# Nanobody design review: a lipocalin-like domain-containing protein from Vibrionales

Target, the Vibrionales lipocalin-like domain-containing protein: MIDRNELAGTRWHCKTIKTGFMTQAFQPYQSLYERMTFTFQSDDTFMITESVKIEGKDGQVSKLEHHSSGRYSLKDGELSISIVDYSPTTETSDPVINQEYSSYEGLNVDYSAIVTEDSLYLFNKNRFEIFNWVCFKVQK

Starting nanobody, numbered sequentially along the chain: QVQLQESGGGLVQAGGSLRLSCVASGRIDDSYLMVWFRQAPGKERKFVAAIVRDYTAYAESVKGRFTISRDNAKNTVHLQMNSLKPEDTAVYYCHSVDTETLEEYWGKGTQVTVSS

Modelled complex:
Amino acid sequence: MIDRNELAGTRWHCKTIKTGFMTQAFQPYQSLYERMTFTFQSDDTFMITESVKIEGKDGQVSKLEHHSSGRYSLKDGELSISIVDYSPTTETSDPVINQEYSSYEGLNVDYSAIVTEDSLYLFNKNRFEIFNWVCFKVQK
Amino acid sequence: QVQLQESGGGLVQAGGSLRLSCVASGRIDDSYLMVWFRQAPGKERKFVAAIVRDYTAYAESVKGRFTISRDNAKNTVHLQMNSLKPEDTAVYYCHSVDTETLEEYWGKGTQVTVSS
Repeated sequence: MIDRNELAGTRWHCKTIKTGFMTQAFQPYQSLYERMTFTFQSDDTFMITESVKIEGKDGQVSKLEHHSSGRYSLKDGELSISIVDYSPTTETSDPVINQEYSSYEGLNVDYSAIVTEDSLYLFNKNRFEIFNWVCFKVQK
Repeated sequence: QVQLQESGGGLVQAGGSLRLSCVASGRIDDSYLMVWFRQAPGKERKFVAAIVRDYTAYAESVKGRFTISRDNAKNTVHLQMNSLKPEDTAVYYCHSVDTETLEEYWGKGTQVTVSS
């Protein structure tokens, strides 16, 4: 018998909660705008599609988009994800920025999580993910 | 628009307690996510505790010592901090997200200093 967690089979549109950090890679830029779709495919697999808009101080906008996937667990309000595969679909011309996202491959990220019927809130426990997320369930 | 004002910070001896309050100028209801963050000198702003409706979450470093609560009638969120340690020294920020509009609001912060 396999216990099914609250996230299995669900999909969420997520927006970052601005926590005020710009990593060193982003210091040359004016703003960062991120959206993520988090899909929990099964009891222990997930996929993320993330879209990033990065505005330079000259007003030029660059885009980065990727799909990432791996394994997850949810226990006692703790969400842990292990990113196994990172697949960019759009990259910027700045290799430092591109590396900031491609370095997720092989990372383990831990969140304190609030899971409700229609909302998911993720709070990074170890700071490797610079964003916390507010998510809303995608209706079928 | 919502404006947030923190209060209740101060200087306290290790092992002591403080109660922080965050008062909102506009109506906040159960659809608002309310979060406490803290920032120690030279460090990143870190998650402490969150509440939305009757759901709560805590950073591991504060579980069992801190309690977040909400009083919707007073548009206020509290953080009860017990068994304080010097490493709890930080500016504590109240943060609000209207989960229907995705608008975000920050308070200006309140200093907590825990002496040994």

Every structure and every effect on binding described here was computed, not measured.

## CDR2 and CDR3 along the target's strands

The p.Ala50Trp + p.Ala59Thr variant was predicted to bind far less tightly than the starting design. In CDR2, Ala50 had rested against target Phe123, while Ala59 only grazed target Ser112. The variant could not be placed reliably. Tryptophan may have been too bulky for the space beside Phe123, though its effect was not isolated.

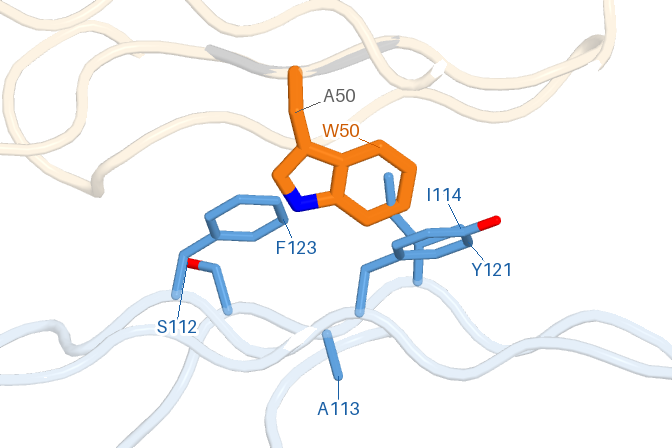
p.Ala50Trp overlaid on the parent pose near target Ile114, Tyr121 and Phe123, with the old side chain gray, the new one orange and target residues blue. Dashes in these pictures mark polar contacts in a single prediction; some don't hold up in repeat predictions, and the text doesn't count them.

Next came p.Val52Thr + p.Val97Met + p.Leu102Ser + p.Glu104Arg, which greatly diminished predicted binding. Binder Val52 had contacted target Ile114 and Tyr121, and Leu102 had lain against target Lys15 and Phe136. No dependable pose emerged. Binder Glu104 had formed a salt bridge with Lys15, so charge reversal plausibly compounded the loss of nonpolar surface.

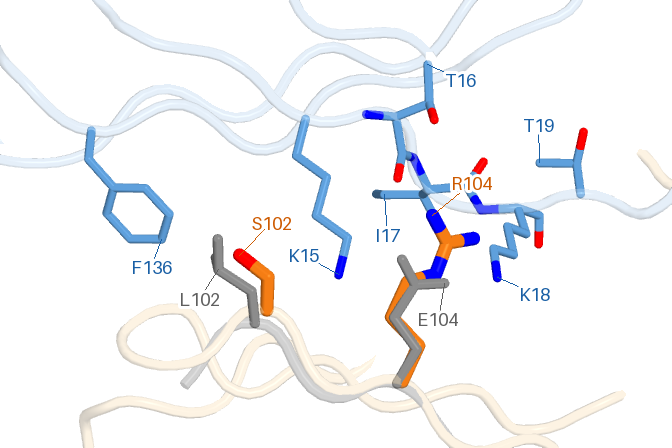
p.Glu104Arg + p.Leu102Ser overlaid on the parent pose near target Lys15, Lys18 and Phe136.

The binder with p.Tyr58Glu + p.Leu102Met was expected to bind less avidly than the parent sequence. Tyr58 and Leu102 had made backbone hydrogen bonds to target Ser112 and Lys15, respectively. New side chains need not break such bonds, and with the pose uncertain, the cause remained unclear.

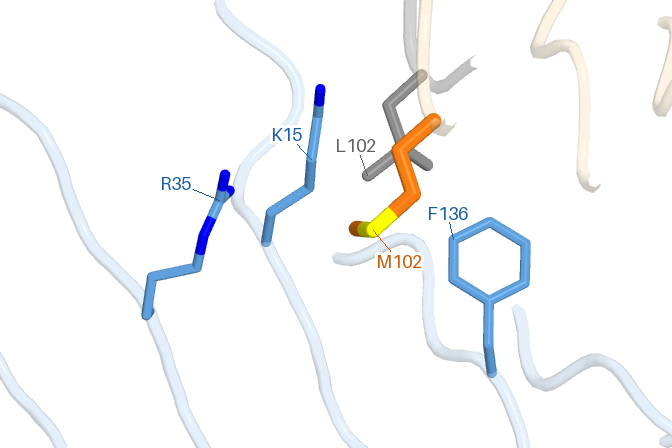
p.Leu102Met beside target Lys15, Arg35 and Phe136.

For p.Leu33Lys + p.Tyr58Val + p.Leu102Phe + p.Glu103Tyr, computed affinity declined steeply from the parent sequence. CDR1 Leu33 had nestled against target Tyr121 and Phe123, whereas Glu103 had no lasting partner. Burying a lysine charge at that aromatic patch could have been costly, but there was no trustworthy pose to confirm it.

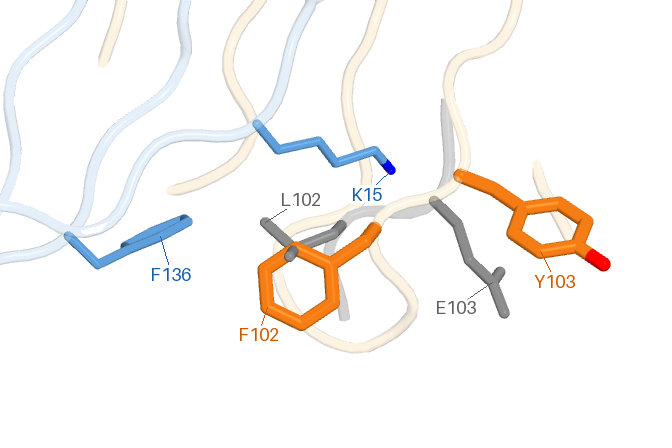
p.Leu102Phe + p.Glu103Tyr overlaid on the parent pose near target Lys15 and Phe136.

## Around target Tyr121, Phe123 and Thr116

Modelling p.Leu33Val + p.Tyr55Asp + p.Thr56Ala + p.Thr99His suggested poorer binding. Binder Tyr55 had covered target Ile114 and Thr116, and Thr99 had met target Tyr121 and Phe136. Shorter side chains at binder positions 33 and 55 may have thinned the packing, although the new contacts were unresolved.

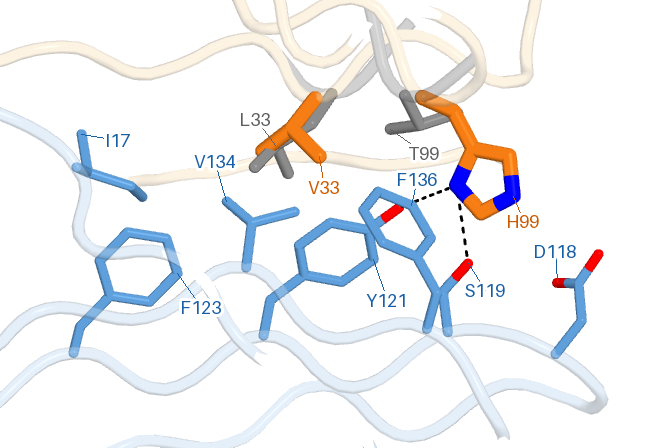
p.Thr99His + p.Leu33Val among target Tyr121, Phe123 and Phe136.

The complex with p.Leu33Met + p.Tyr55Gln was predicted to be much weaker than that of the parent sequence. Flexible methionine replaced the branched leucine facing the target's aromatic rings, and an amide replaced the ring over target Ile114. The binder found no convincing orientation, and either mutation could have been responsible.

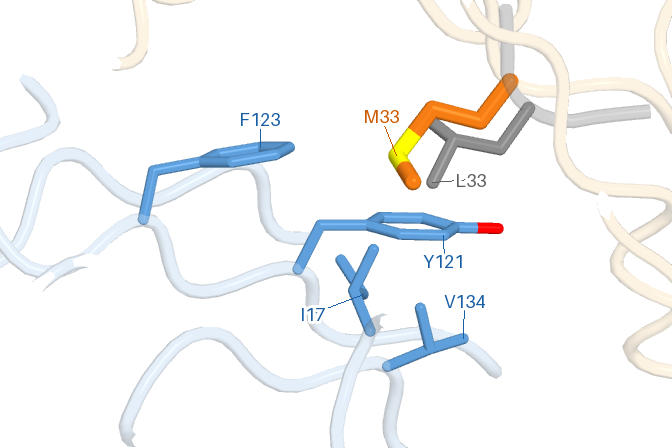
p.Leu33Met near target Ile17, Tyr121, Phe123 and Val134.

When p.Leu33Met + p.Val35Trp + p.His95Leu + p.Thr99Val was examined, modelled binding was sharply diminished. Binder Val35 had touched target Phe123, and His95 had leaned on target Ile17. Crowding by tryptophan was one possible cause, but the geometry was uncertain and all four mutations altered contact residues.

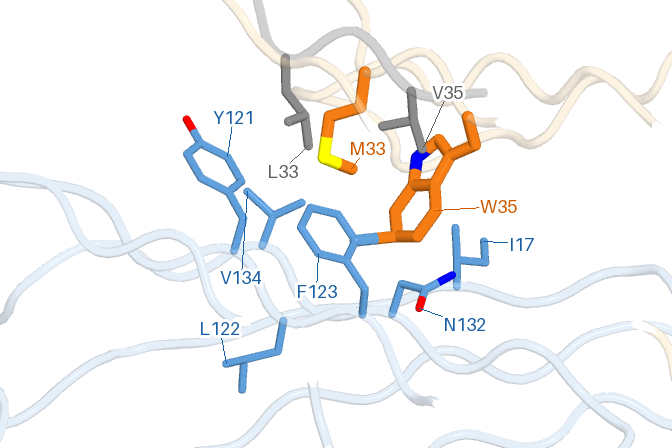
p.Leu33Met + p.Val35Trp near target Tyr121, Phe123 and Asn132.

With p.Arg53Gln alone, the binder was expected to bind far less avidly than the parent sequence. CDR2 Arg53 had lain against target Thr116. Glutamine shortened the side chain and removed its charge, and no reliable pose remained. That modest contact did not explain so large a drop.

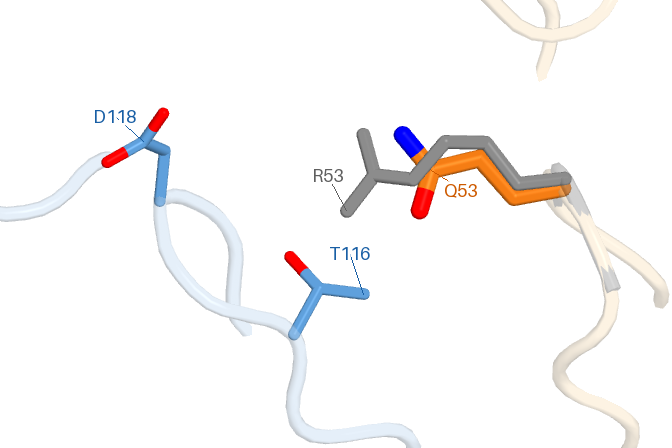
p.Arg53Gln beside target Thr116 and Asp118.

Predicted affinity for p.Val35Leu showed a decline from the parent sequence. This CDR1 mutation kept a hydrophobic side chain opposite target Phe123, yet left the binder's placement in doubt. The site probably had little room for anything longer than valine, a reading consistent with the earlier tryptophan variant.

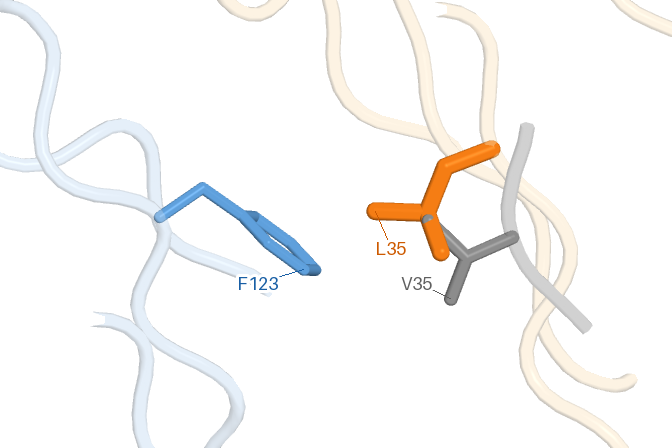
p.Val35Leu beside target Phe123.

Evaluating p.Val52Thr + p.Thr99Glu suggested much poorer predicted binding. The pair introduced a hydroxyl where valine had met target Ile114 and Tyr121, and a charge where threonine had met target Tyr121 and Phe136. Both would be costly to strip of water, a possible explanation in the absence of a credible pose.

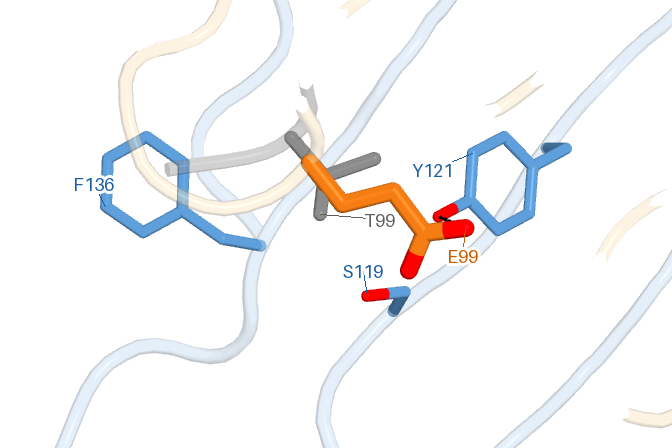
p.Thr99Glu near target Ser119, Tyr121 and Phe136.

## The loops facing target Val115, Lys15 and Asp118

The p.Tyr55Lys variant was predicted to bind more tightly than the parent sequence, until then still the starting design. Lysine kept tyrosine's contact with target Ile114, gave up that with Thr116 and hydrogen-bonded to the backbone of target Val115. Its hydrocarbon stem and polar tip appeared well suited to this strand. This variant became the parent sequence.

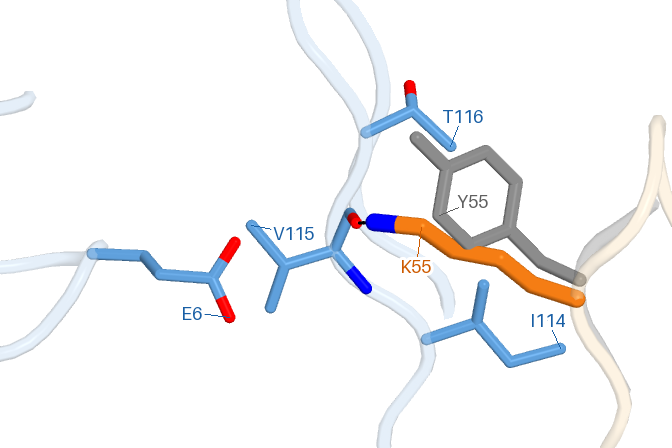
p.Tyr55Lys near target Glu6, Ile114, Val115 and Thr116.

On that background, p.Val97Asn + p.Leu102Thr enhanced computed binding. In CDR3, Asn97 touched target Val134 as valine had. Thr102 preserved the backbone hydrogen bond and packing with target Lys15 and added a further hydrogen bond to it, but lacked leucine's contact with target Phe136. Elsewhere, binder Thr99 lost Phe136 and Glu104 lost its salt bridge to Lys15. The new hydrogen bond may have outweighed these losses, although neither mutation was tested alone. Both were carried forward.

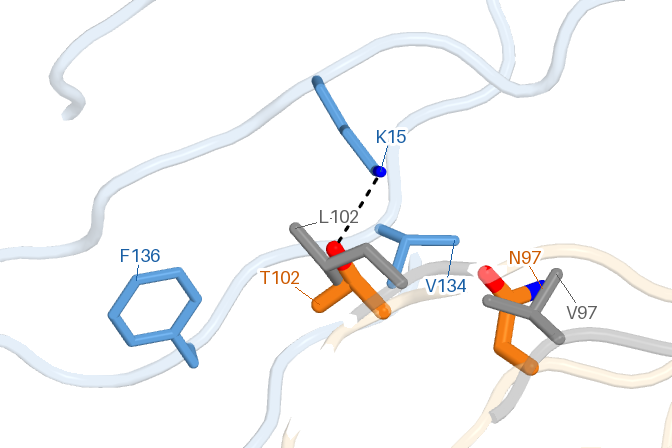
p.Leu102Thr + p.Val97Asn near target Lys15, Val134 and Phe136.

The binder with p.Tyr32Trp + p.Arg53Gln + p.Thr99Tyr + p.Glu100Pro was expected to bind more avidly than the parent sequence, and replaced it. None of the four outgoing residues had a persistent target contact by this stage. Tyr99 reached target Phe136 and Asp118 and hydrogen-bonded to the aspartate, a natural role for a ring bearing a hydroxyl. Gln53 settled against target Thr116, while Trp32 and Pro100 made no steady contact. In the framework, Phe47 gained target Phe128 and Arg45 lost target Thr19.

No single mutation could be credited. Notably, p.Arg53Gln had been strongly disfavored in the starting design, so its effect either depended on context or was outweighed here.

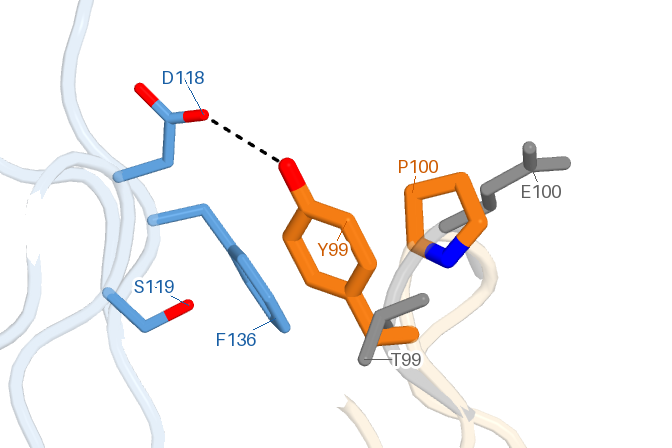
p.Thr99Tyr + p.Glu100Pro near target Asp118, Ser119 and Phe136.

## The target's Ile114 and Phe136 surfaces

For p.Ala50Ile + p.Val52Phe + p.Tyr99Trp + p.Glu104Leu, modelled affinity fell far below that of the parent sequence. The small binder residues Ala50 and Val52 had fitted against target Phe123, Ile114 and Tyr121, and Glu104 had hydrogen-bonded to the backbone of target Lys18. No reliable arrangement was found, leaving both overpacking and lost hydrogen bonds as possible causes.

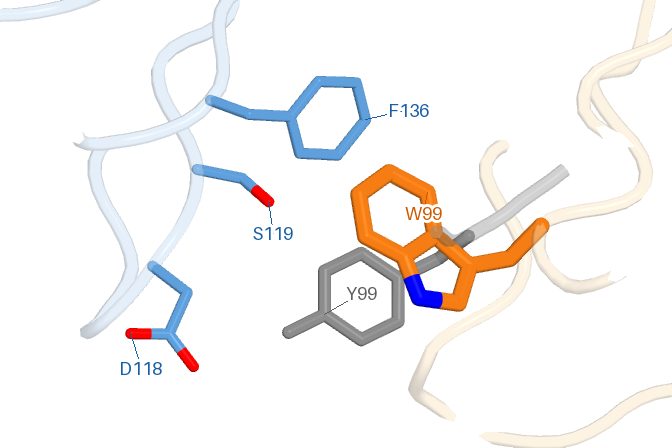
p.Tyr99Trp overlaid on the parent pose near target Asp118, Ser119 and Phe136.

Modelling p.Lys55Arg suggested essentially unchanged binding. Arginine retained the contact with target Ile114 and the hydrogen bond to the Val115 backbone, and added a salt bridge with target Glu6. Meanwhile, binder Phe47 lost target Phe128. Either long, basic side chain seemed to serve, with no net gain despite the ion pair, and lysine was kept.

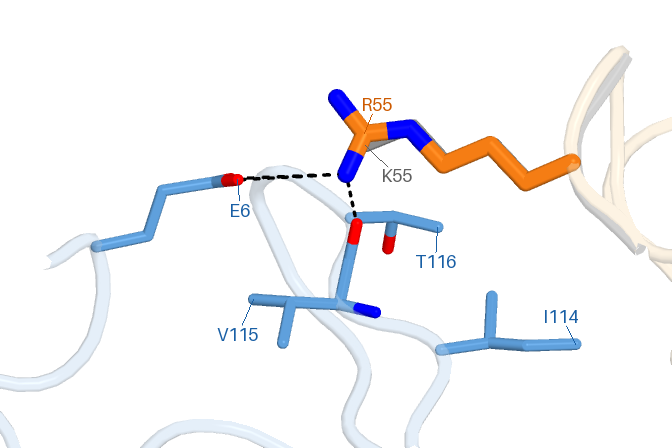
p.Lys55Arg near target Glu6, Ile114, Val115 and Thr116.

The p.Ala50Asn + p.Val52Ile variant was predicted to bind far less tightly than the parent sequence. It put a larger, polar group opposite target Phe123 and extra bulk opposite target Ile114 and Tyr121. Its pose was indeterminate, but the result fitted the idea of a snug, nonpolar contact under CDR2.

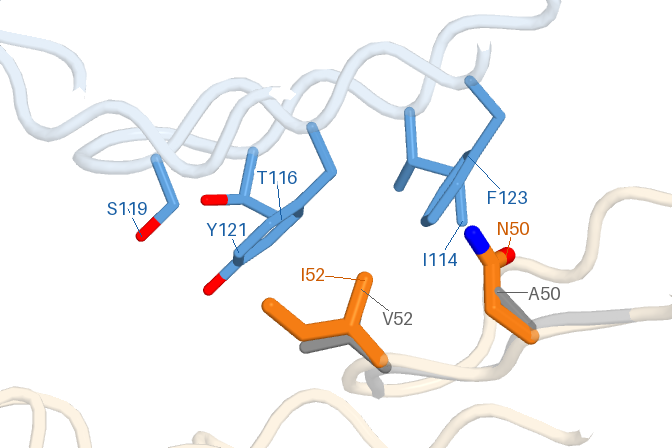
p.Val52Ile + p.Ala50Asn overlaid on the parent pose near target Ile114, Tyr121 and Phe123.

## CDR3 from target Asp118 to Ile17 and Lys18

The pair p.Tyr99Trp + p.Glu104Ile greatly diminished computed binding. Trp99 still lay against target Asp118 and Phe136 but lacked tyrosine's hydrogen bond. Ile104 touched target Lys18 without bonding to its backbone, and binder Phe47 lost target Phe128. Packing apparently could not substitute for the polar contacts, though each mutation's share was unknown.

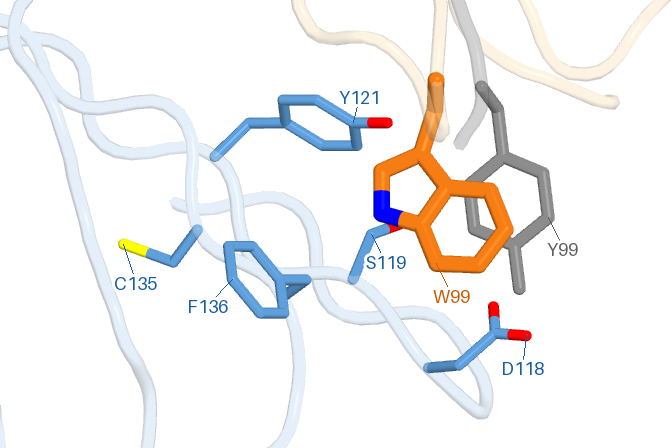
p.Tyr99Trp among target Asp118, Tyr121 and Phe136.

The binder with p.Ser31Thr + p.Thr56Gln + p.His95Gln + p.Asn97Ile was expected to bind less avidly than the parent sequence. Binder positions 31 and 56 still only brushed the target. Gln95 loosened histidine's contact with target Ile17, while Ile97 kept target Val134 and, along with binder Glu104, picked up Ile17. Binder Phe47 again lost target Phe128. These mixed changes offered no clear explanation.

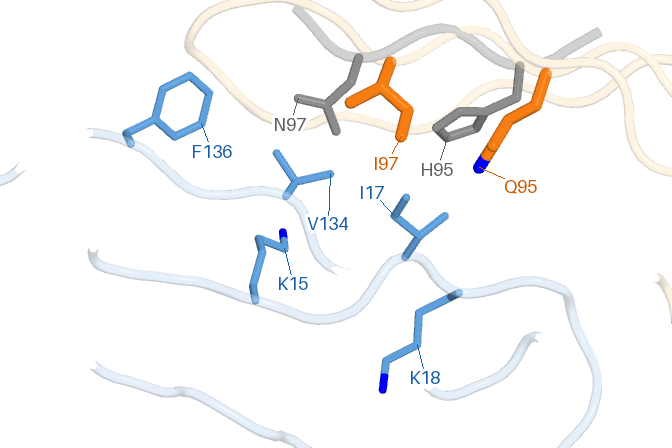
p.Asn97Ile + p.His95Gln near target Ile17, Lys18 and Val134.

## The interface as a whole

The best design carried p.Tyr32Trp + p.Arg53Gln + p.Tyr55Lys + p.Val97Asn + p.Thr99Tyr + p.Glu100Pro + p.Leu102Thr. It was predicted to bind far better than the starting design, through a confidently modelled interface.

Final sequence: QVQLQESGGGLVQAGGSLRLSCVASGRIDDSWLMVWFRQAPGKERKFVAAIVQDKTAYAESVKGRFTISRDNAKNTVHLQMNSLKPEDTAVYYCHSNDYPTTEEYWGKGTQVTVSS

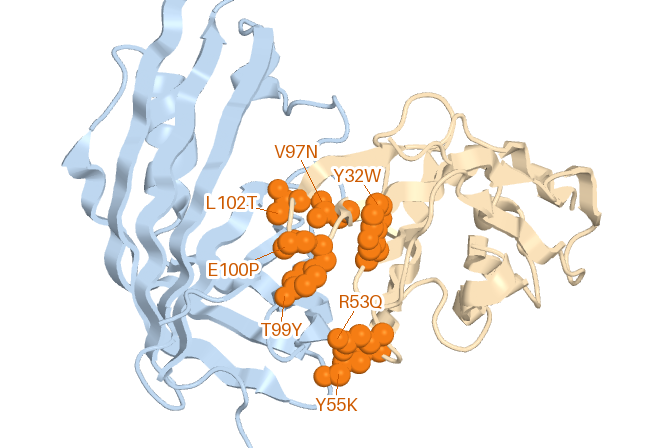
The final complex, with the target pale blue, the binder pale orange and side chains differing from the start as orange spheres.

The predictions favored a compact nonpolar center, with binder Leu33, Ala50, Val52 and Ala57 against target Ile114, Tyr121 and Phe123. Every variant that altered binder position 33, 35, 50 or 52 fared worse, although only position 35 was changed alone. Framework contacts went untested, including salt bridges from Glu60 and Lys63 to target Lys125 and Glu78, respectively.

Around that center, the predictions favored side chains that both packed and hydrogen-bonded. The clearest case was lysine or arginine at binder position 55, reaching the target's Val115 backbone. Combined mutations also supported Tyr99 at target Asp118 and Phe136, Thr102 at target Lys15, and keeping Glu104 at the target's Lys18 backbone. They argued against adding bulk or polarity to the center, and against trading CDR3 hydrogen bonds for hydrophobic contact alone.